Substitutions in a minibinder against a Paraburkholderia HEPN AbiU2-like protein

The target was a HEPN AbiU2-like domain-containing protein from Paraburkholderia, possibly a single domain of it, with this sequence: MDSAKVIAEIEAQVNAAMDEASRAIAFHESWRPMAYDEELHKRMGNSFAAGTFVVIRQALRREMLLALLRVWDDQQKSLSLRRTFEALRIPAVLDALIEKRTKDRTGSKAFDKILAEHIAGSCTDYIKKAGDLFDKYWKKGEASHVMQHLHVLRNTMLAHNQLAPQRVKGKDARDDEIEAFYRDTRTIVECLLHAVHATALDMNDTQGVYETYARFFWESVRGESTPGHPSYRAPFDSTGVEQ

The starting design was a 70-residue minibinder: MLELSDEELADITRSNLSEGVRILKVKPYFFRVGGIDYGLVIVRYLDANGTLVTQKFIVDIGKRRVVVRL

This is the structural model for those sequences.
Amino acid sequence: MDSAKVIAEIEAQVNAAMDEASRAIAFHESWRPMAYDEELHKRMGNSFAAGTFVVIRQALRREMLLALLRVWDDQQKSLSLRRTFEALRIPAVLDALIEKRTKDRTGSKAFDKILAEHIAGSCTDYIKKAGDLFDKYWKKGEASHVMQHLHVLRNTMLAHNQLAPQRVKGKDARDDEIEAFYRDTRTIVECLLHAVHATALDMNDTQGVYETYARFFWESVRGESTPGHPSYRAPFDSTGVEQ
Amino acid sequence: MLELSDEELADITRSNLSEGVRILKVKPYFFRVGGIDYGLVIVRYLDANGTLVTQKFIVDIGKRRVVVRL
């Protein structure tokens, strides 16, 4: 086994997972006001713009779920959480990762030892935490029905070009279970960034950035009451000015 | 005990960060082990995508180099 090659592959896979998780956050936060902001829904009102609003909301949710599923994909050569954890659970590979992270010397043998022990413990803890969350959803995990539901949903979204799709209906995942899967996927990626790249990335900060972008964008979005629209109501206020 | 400015520490740690990052804050904690001066340097920066990241470094102050990332 060429440990250097395996470590380089793990590093690339964790970077790809970070990119997909960041994309999922961007889509999730862009979508969230469209799903839950009552004031935004009121501003869309009885307008022709409402049709495009629904199209965009559905597209953002779809892209968010697809980005999450690409992190978990097991069927191709690029990104695979399963292969990453299989490799990191091999003691020789984990030892090689830790060696790479503790390669440089401080000039103090005692300090080198303290740092090496800290890094080894940190890597082990983060890998275990991420692995436990991976096992929660993978195959026979306690939440594996969520993964199965999302795979069916993905296949349904792609099945438009199939002649006669055949499917066995599985148990649906609740919205709160899908949100937990989203948060757990972020935690897995954070832990792997820590262990593999020595990077402390708090995806709540990433979420905050996209939440702010979405807030400023959607605050300006409104529908106009259009006289030709079937649900048109003439505006009335104290000034008599059309709103 | 040897110390370095935040600007000097930013320069030293810059080479251990990806291209296109923008360092926002550097916070050092200086200490000595075995007669050698070190800094625990906490760096907050924006990556190329605008994501806020924190990196922790051990810096050898005398040699002006990063020893390890934490």

The site had two parts. In one, target Phe111 and Ile119 lay on a helix beside the loop carrying Arg105 and Thr106. In the other, the target stretch from Ala198 to Asp205 ran along the third of the binder's four strands. All structures and outcomes described here were computed, and are plausible predictions that no measurement has verified.

The first trial changed binder arginine 65 to tryptophan, on the fourth strand, where the arginine hydrogen-bonded to the backbone of target Arg105. The variant was predicted to keep its affinity. The tryptophan lay against target Thr106 and hydrogen-bonded to it, apparently an even trade, and the substitution was not kept.

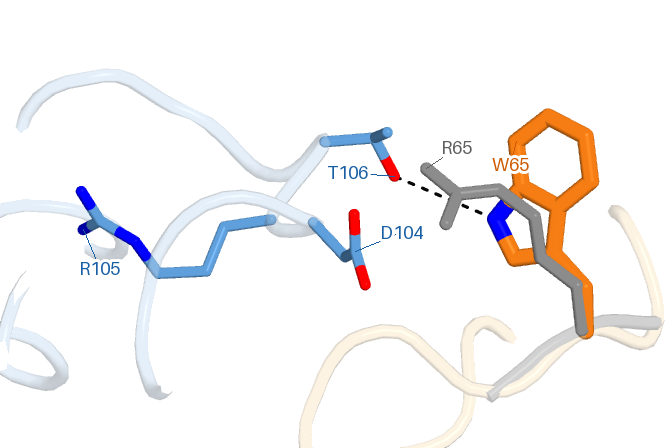
Arginine 65 to tryptophan, with the old side chain in gray, the new one in orange, and target Asp104, Arg105 and Thr106 in blue. These views use one predicted model apiece and draw its polar contacts as dashes; the text counts only contacts that most of the models share.

The second trial combined leucine 40 to histidine with leucine 70 to valine. Binder Leu40, on the second strand, had no lasting target contact, while the terminal Leu70 rested on target Ile119. Following these substitutions, the modelled complex was less stable, and both were dropped. The variant could not be placed reliably. A polar histidine may have disturbed the binder's fold, or valine may have been too short to reach Ile119.

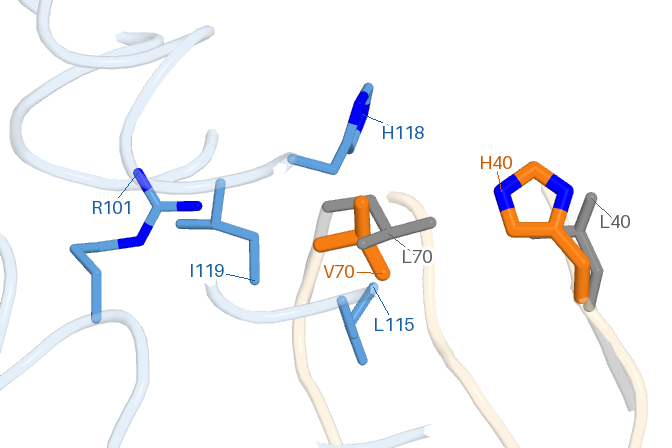
Leucine 70 to valine and leucine 40 to histidine, with target Arg101, Leu115, His118 and Ile119.

The third trial changed threonine 51 to aspartate, on the binder's third strand, where the threonine touched target Leu201. For this variant, the predicted affinity held steady. Asp51 hydrogen-bonded to target Ser22, and binder Asn49 to target Asp19. These bonds may only have offset the lost packing, and the threonine stayed.

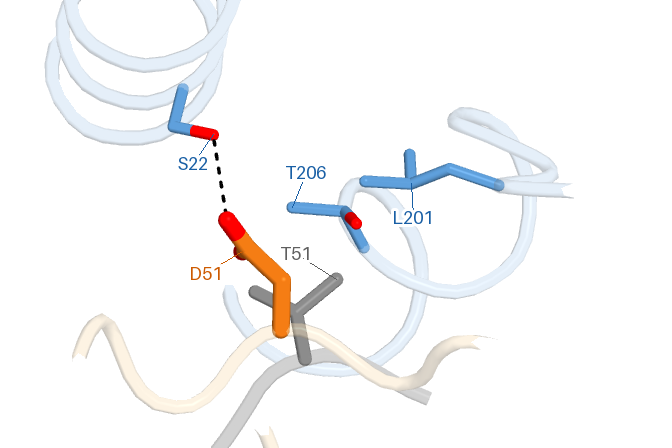
Threonine 51 to aspartate, with target Ser22, Leu201 and Thr206.

The fourth trial changed arginine 69 to methionine, at a fourth-strand position whose backbone hydrogen-bonded to target Arg101. The methionine variant kept its computed affinity and was set aside. The bond survived, probably because it did not depend on the side chain.

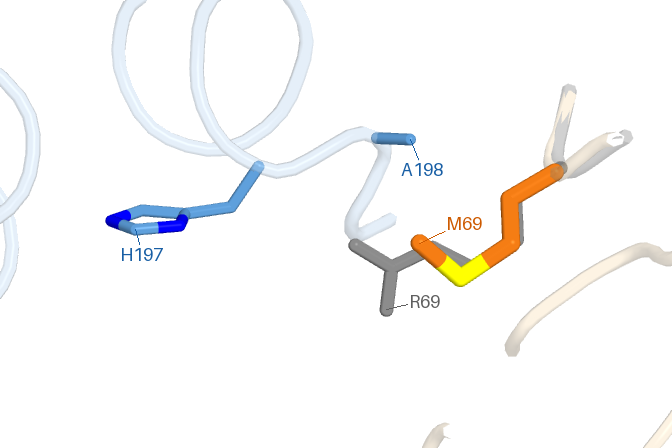
Arginine 69 to methionine, with target His197 and Ala198.

The fifth trial changed leucine 52 to isoleucine, on the third strand, where the leucine lay against target Asp205. Following the substitution, the complex was predicted to be equally stable, so the leucine remained. Isoleucine made the same contact, as might be expected of so similar a residue. Binder Val53 gained contact with target Thr199, while binder Arg65 lost its hydrogen bond.

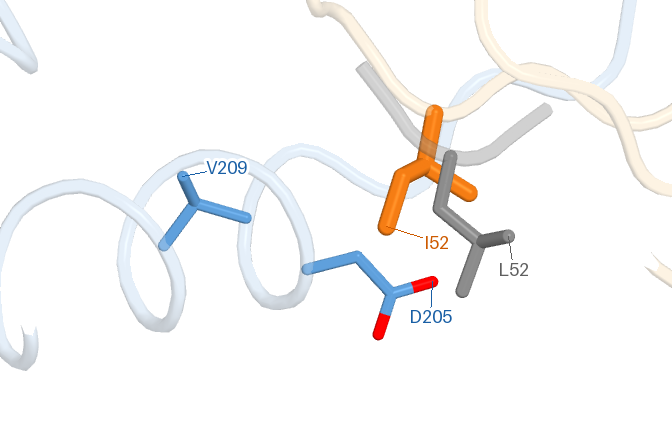
Leucine 52 to isoleucine, with target Asp205 and Val209.

The sixth trial changed valine 68 to tyrosine, on the fourth strand. The valine only grazed target Arg101, Leu115 and Ile119. For the tyrosine variant, the modelled affinity was about the same, and it was not kept. The ring reached target Thr102, Thr106, Leu115 and Ile119, but binder Arg65 again lost its bond, which may have cancelled any benefit.

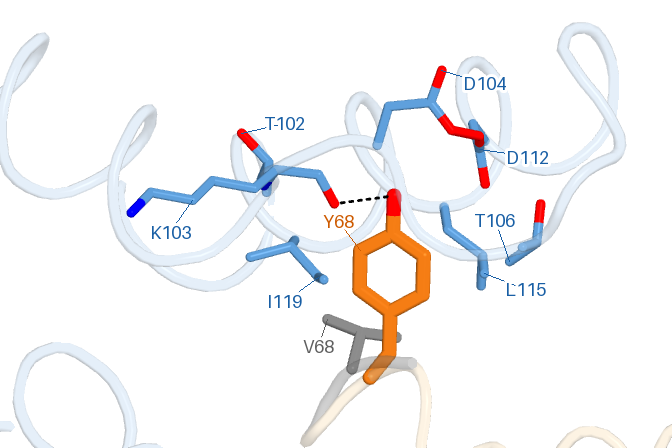
Valine 68 to tyrosine, with target residues including Thr102, Thr106, Leu115 and Ile119.

The seventh trial paired phenylalanine 31 to lysine with valine 68 to glutamine. Binder Phe31, on the first strand, sat against target Phe111, and Val68 made the light contacts just described. The variant was predicted to lose affinity and was discarded. No dependable arrangement of the complex emerged. Polar side chains may have suited this hydrophobic surface poorly, though neither could be blamed alone.

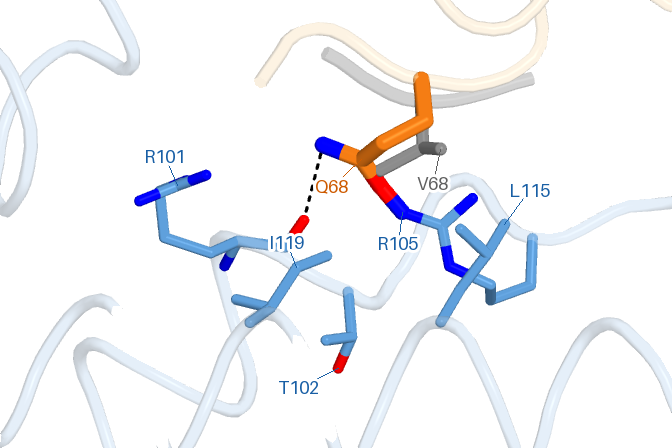
Valine 68 to glutamine, with target residues including Arg101, Leu115 and Ile119.

The eighth trial changed glycine 34 to aspartate, at a binder loop position with no consistent target contact. Following this substitution, the modelled complex was more stable, and the variant became the best design so far. Asp34 touched and hydrogen-bonded to target Ser108, and binder Val68 settled against target Leu115. The likely reason was that the carboxylate gave the serine a partner that glycine could not offer.

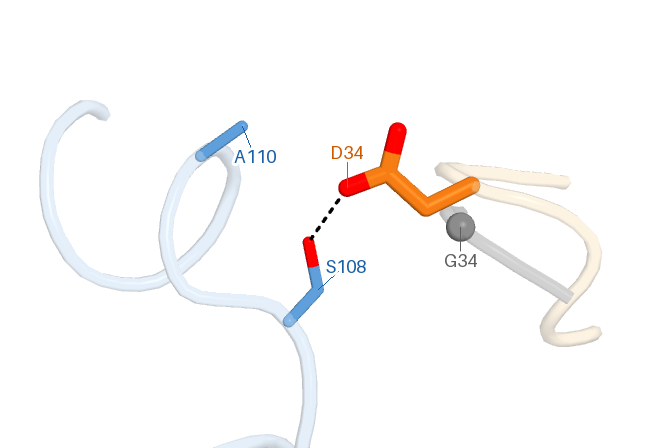
Glycine 34 to aspartate, with target Ser108 and Ala110.

The ninth trial, with Asp34 in place, combined phenylalanine 31 to isoleucine with aspartate 60 to isoleucine. Binder Phe31 met target Phe111, while Asp60, on the third strand, brushed target Thr106. For this variant, the predicted affinity declined sharply, and neither substitution was kept. Without a trustworthy model of the complex, the cause remained open: altered packing, the loss of a charge, or both together.

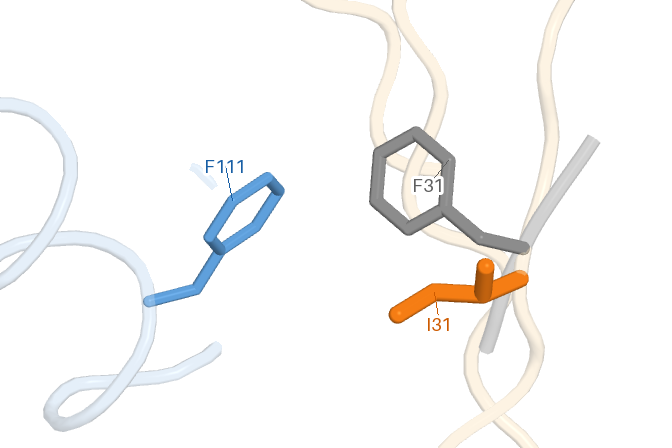
Phenylalanine 31 to isoleucine, laid onto the earlier design's pose, with target Phe111.

The tenth trial changed threonine 51 to arginine, again at the binder's contact with target Leu201. The variant gained predicted affinity and became the best design so far. Arg51 lay along target Met18 and Leu201, formed a salt bridge with Asp19 and hydrogen-bonded to Ser22. Binder Ile58 also reached target Leu115. Aspartate had bonded to Ser22 without benefit, so the gain plausibly came from arginine's positive charge and long nonpolar stem.

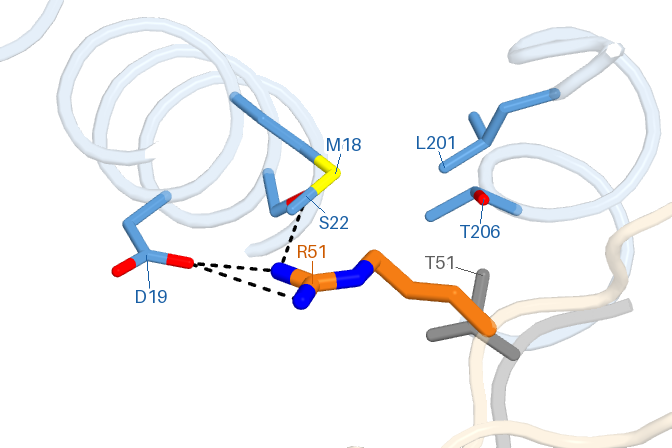
Threonine 51 to arginine, with target Met18, Asp19, Ser22, Leu201 and Thr206.

The eleventh trial added valine 53 to phenylalanine and arginine 69 to serine to the design carrying Asp34 and Arg51. Binder Val53, on the third strand, skimmed target Thr199, Ala200 and Leu201, and binder Arg69 now rested on target Ala198. Following these substitutions, the complex was predicted to be far more stable, and both were carried forward. Phe53 packed against target Met18 and Leu201, and the Ser69 backbone bonded to target Arg101. Binder Leu52 gained a backbone-to-backbone hydrogen bond with target Asp202, and binder Arg65 bonded to the Arg105 backbone again. Binder Arg44 lost its salt bridge to target Asp205, and Val68 its contact with target Leu115. The ring may have filled space that valine left and secured the strand, but the two substitutions were never tested separately.

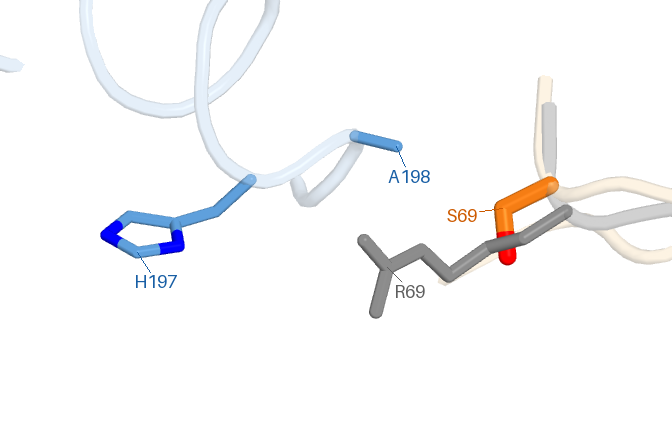
Arginine 69 to serine, with target His197 and Ala198.

The twelfth trial changed only phenylalanine 31 to valine, at the binder's contact with target Phe111. For the valine variant, the computed affinity held steady, and it was not adopted. Valine made no persistent target contact, which suggested that the ring was dispensable in this design. The earlier losses involving this position may have owed more to the accompanying substitutions or to the different background.

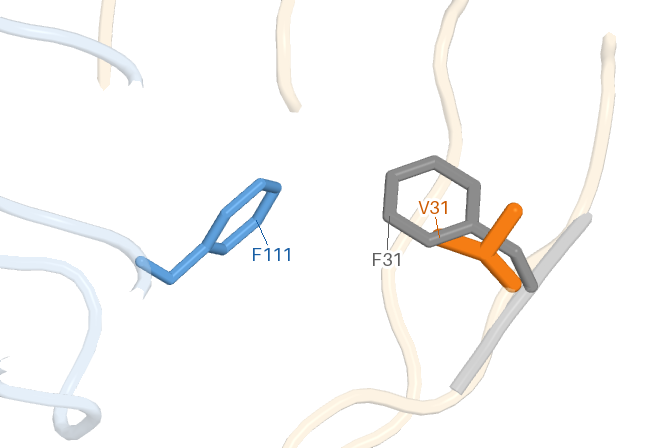
Phenylalanine 31 to valine, with target Phe111.

The thirteenth trial changed arginine 65 to histidine, replacing the side chain that bonded to the backbone of target Arg105. The variant was expected to retain its affinity, and the arginine stayed. Histidine made no lasting target contact, so that bond probably contributed little.

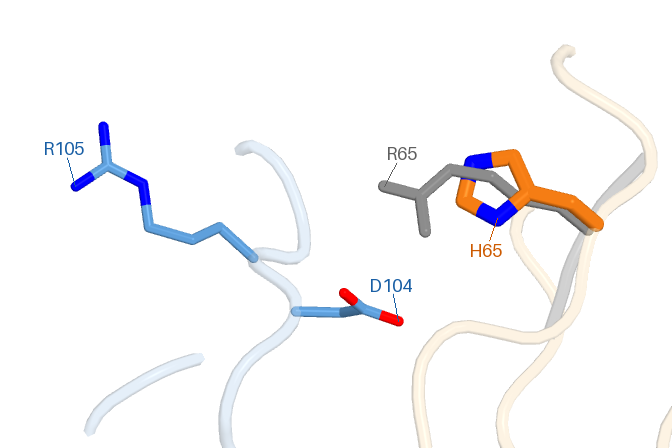
Arginine 65 to histidine, with target Asp104 and Arg105.

The fourteenth trial changed threonine 54 to lysine, where the third strand's backbone paired with that of target Ala200. Following the substitution, the modelled complex was about as stable, and the lysine was not kept. It preserved the pairing and also leaned on Ala200, suggesting that the main chain mattered most here.

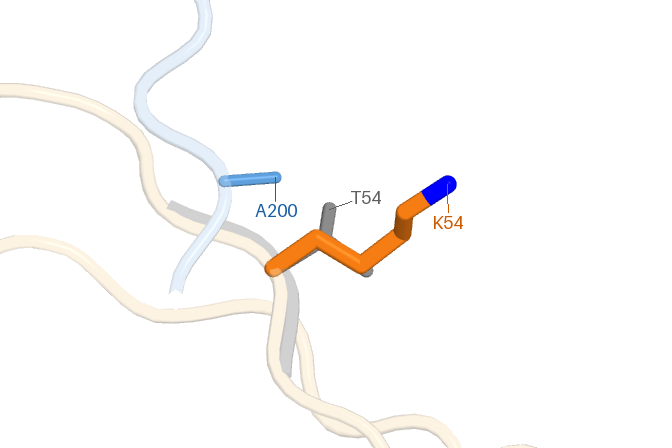
Threonine 54 to lysine, with target Ala200.

The fifteenth trial changed arginine 65 to glutamine, again at the bond to target Arg105. For this variant, the predicted affinity was essentially unchanged, and the best design so far stood. Glutamine found no steady partner on the target, consistent with a tolerant position.

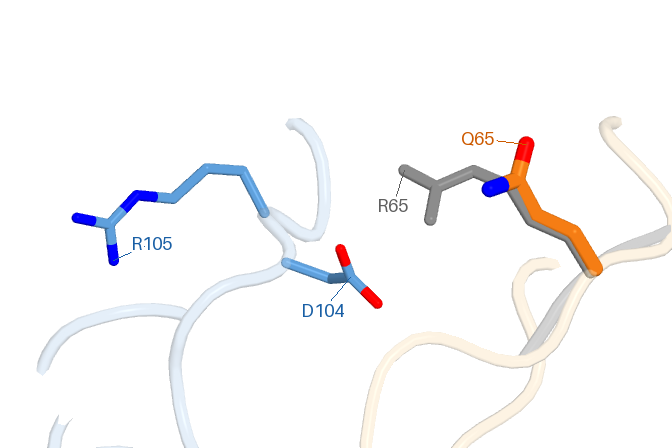
Arginine 65 to glutamine, with target Asp104 and Arg105.

The best design overall came from the eleventh trial and carried Asp34, Arg51, Phe53 and Ser69. Its interface was modelled with confidence, and it was predicted to bind far better than the start. Its sequence was: MLELSDEELADITRSNLSEGVRILKVKPYFFRVDGIDYGLVIVRYLDANGRLFTQKFIVDIGKRRVVVSL

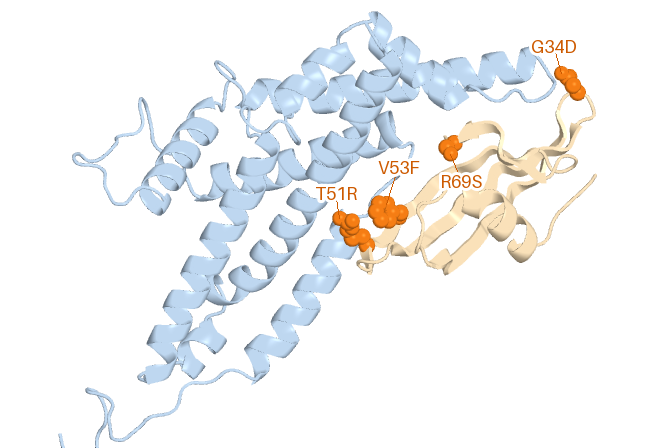
The final complex, with the target in pale blue, the binder in pale orange and the side chains that differ from the start as orange spheres.

The predictions favored a binder whose third strand paired, through the backbone at positions 52 and 54, with target Asp202 and Ala200. They favored a long, positive side chain at 51 facing target Asp19, and a hydrogen-bond acceptor at 34 for target Ser108. An aromatic ring at 53, against target Met18 and Leu201, was favored in combination with serine at 69. Binder Val33, Tyr38 and Ile58 covered target Phe111 but were never varied. Position 65 tolerated every replacement tried, and extra bulk at 68 brought no predicted gain. The combinations to avoid were polar residues at both 31 and 68, histidine at 40 with valine at 70, and above all isoleucine at both 31 and 60.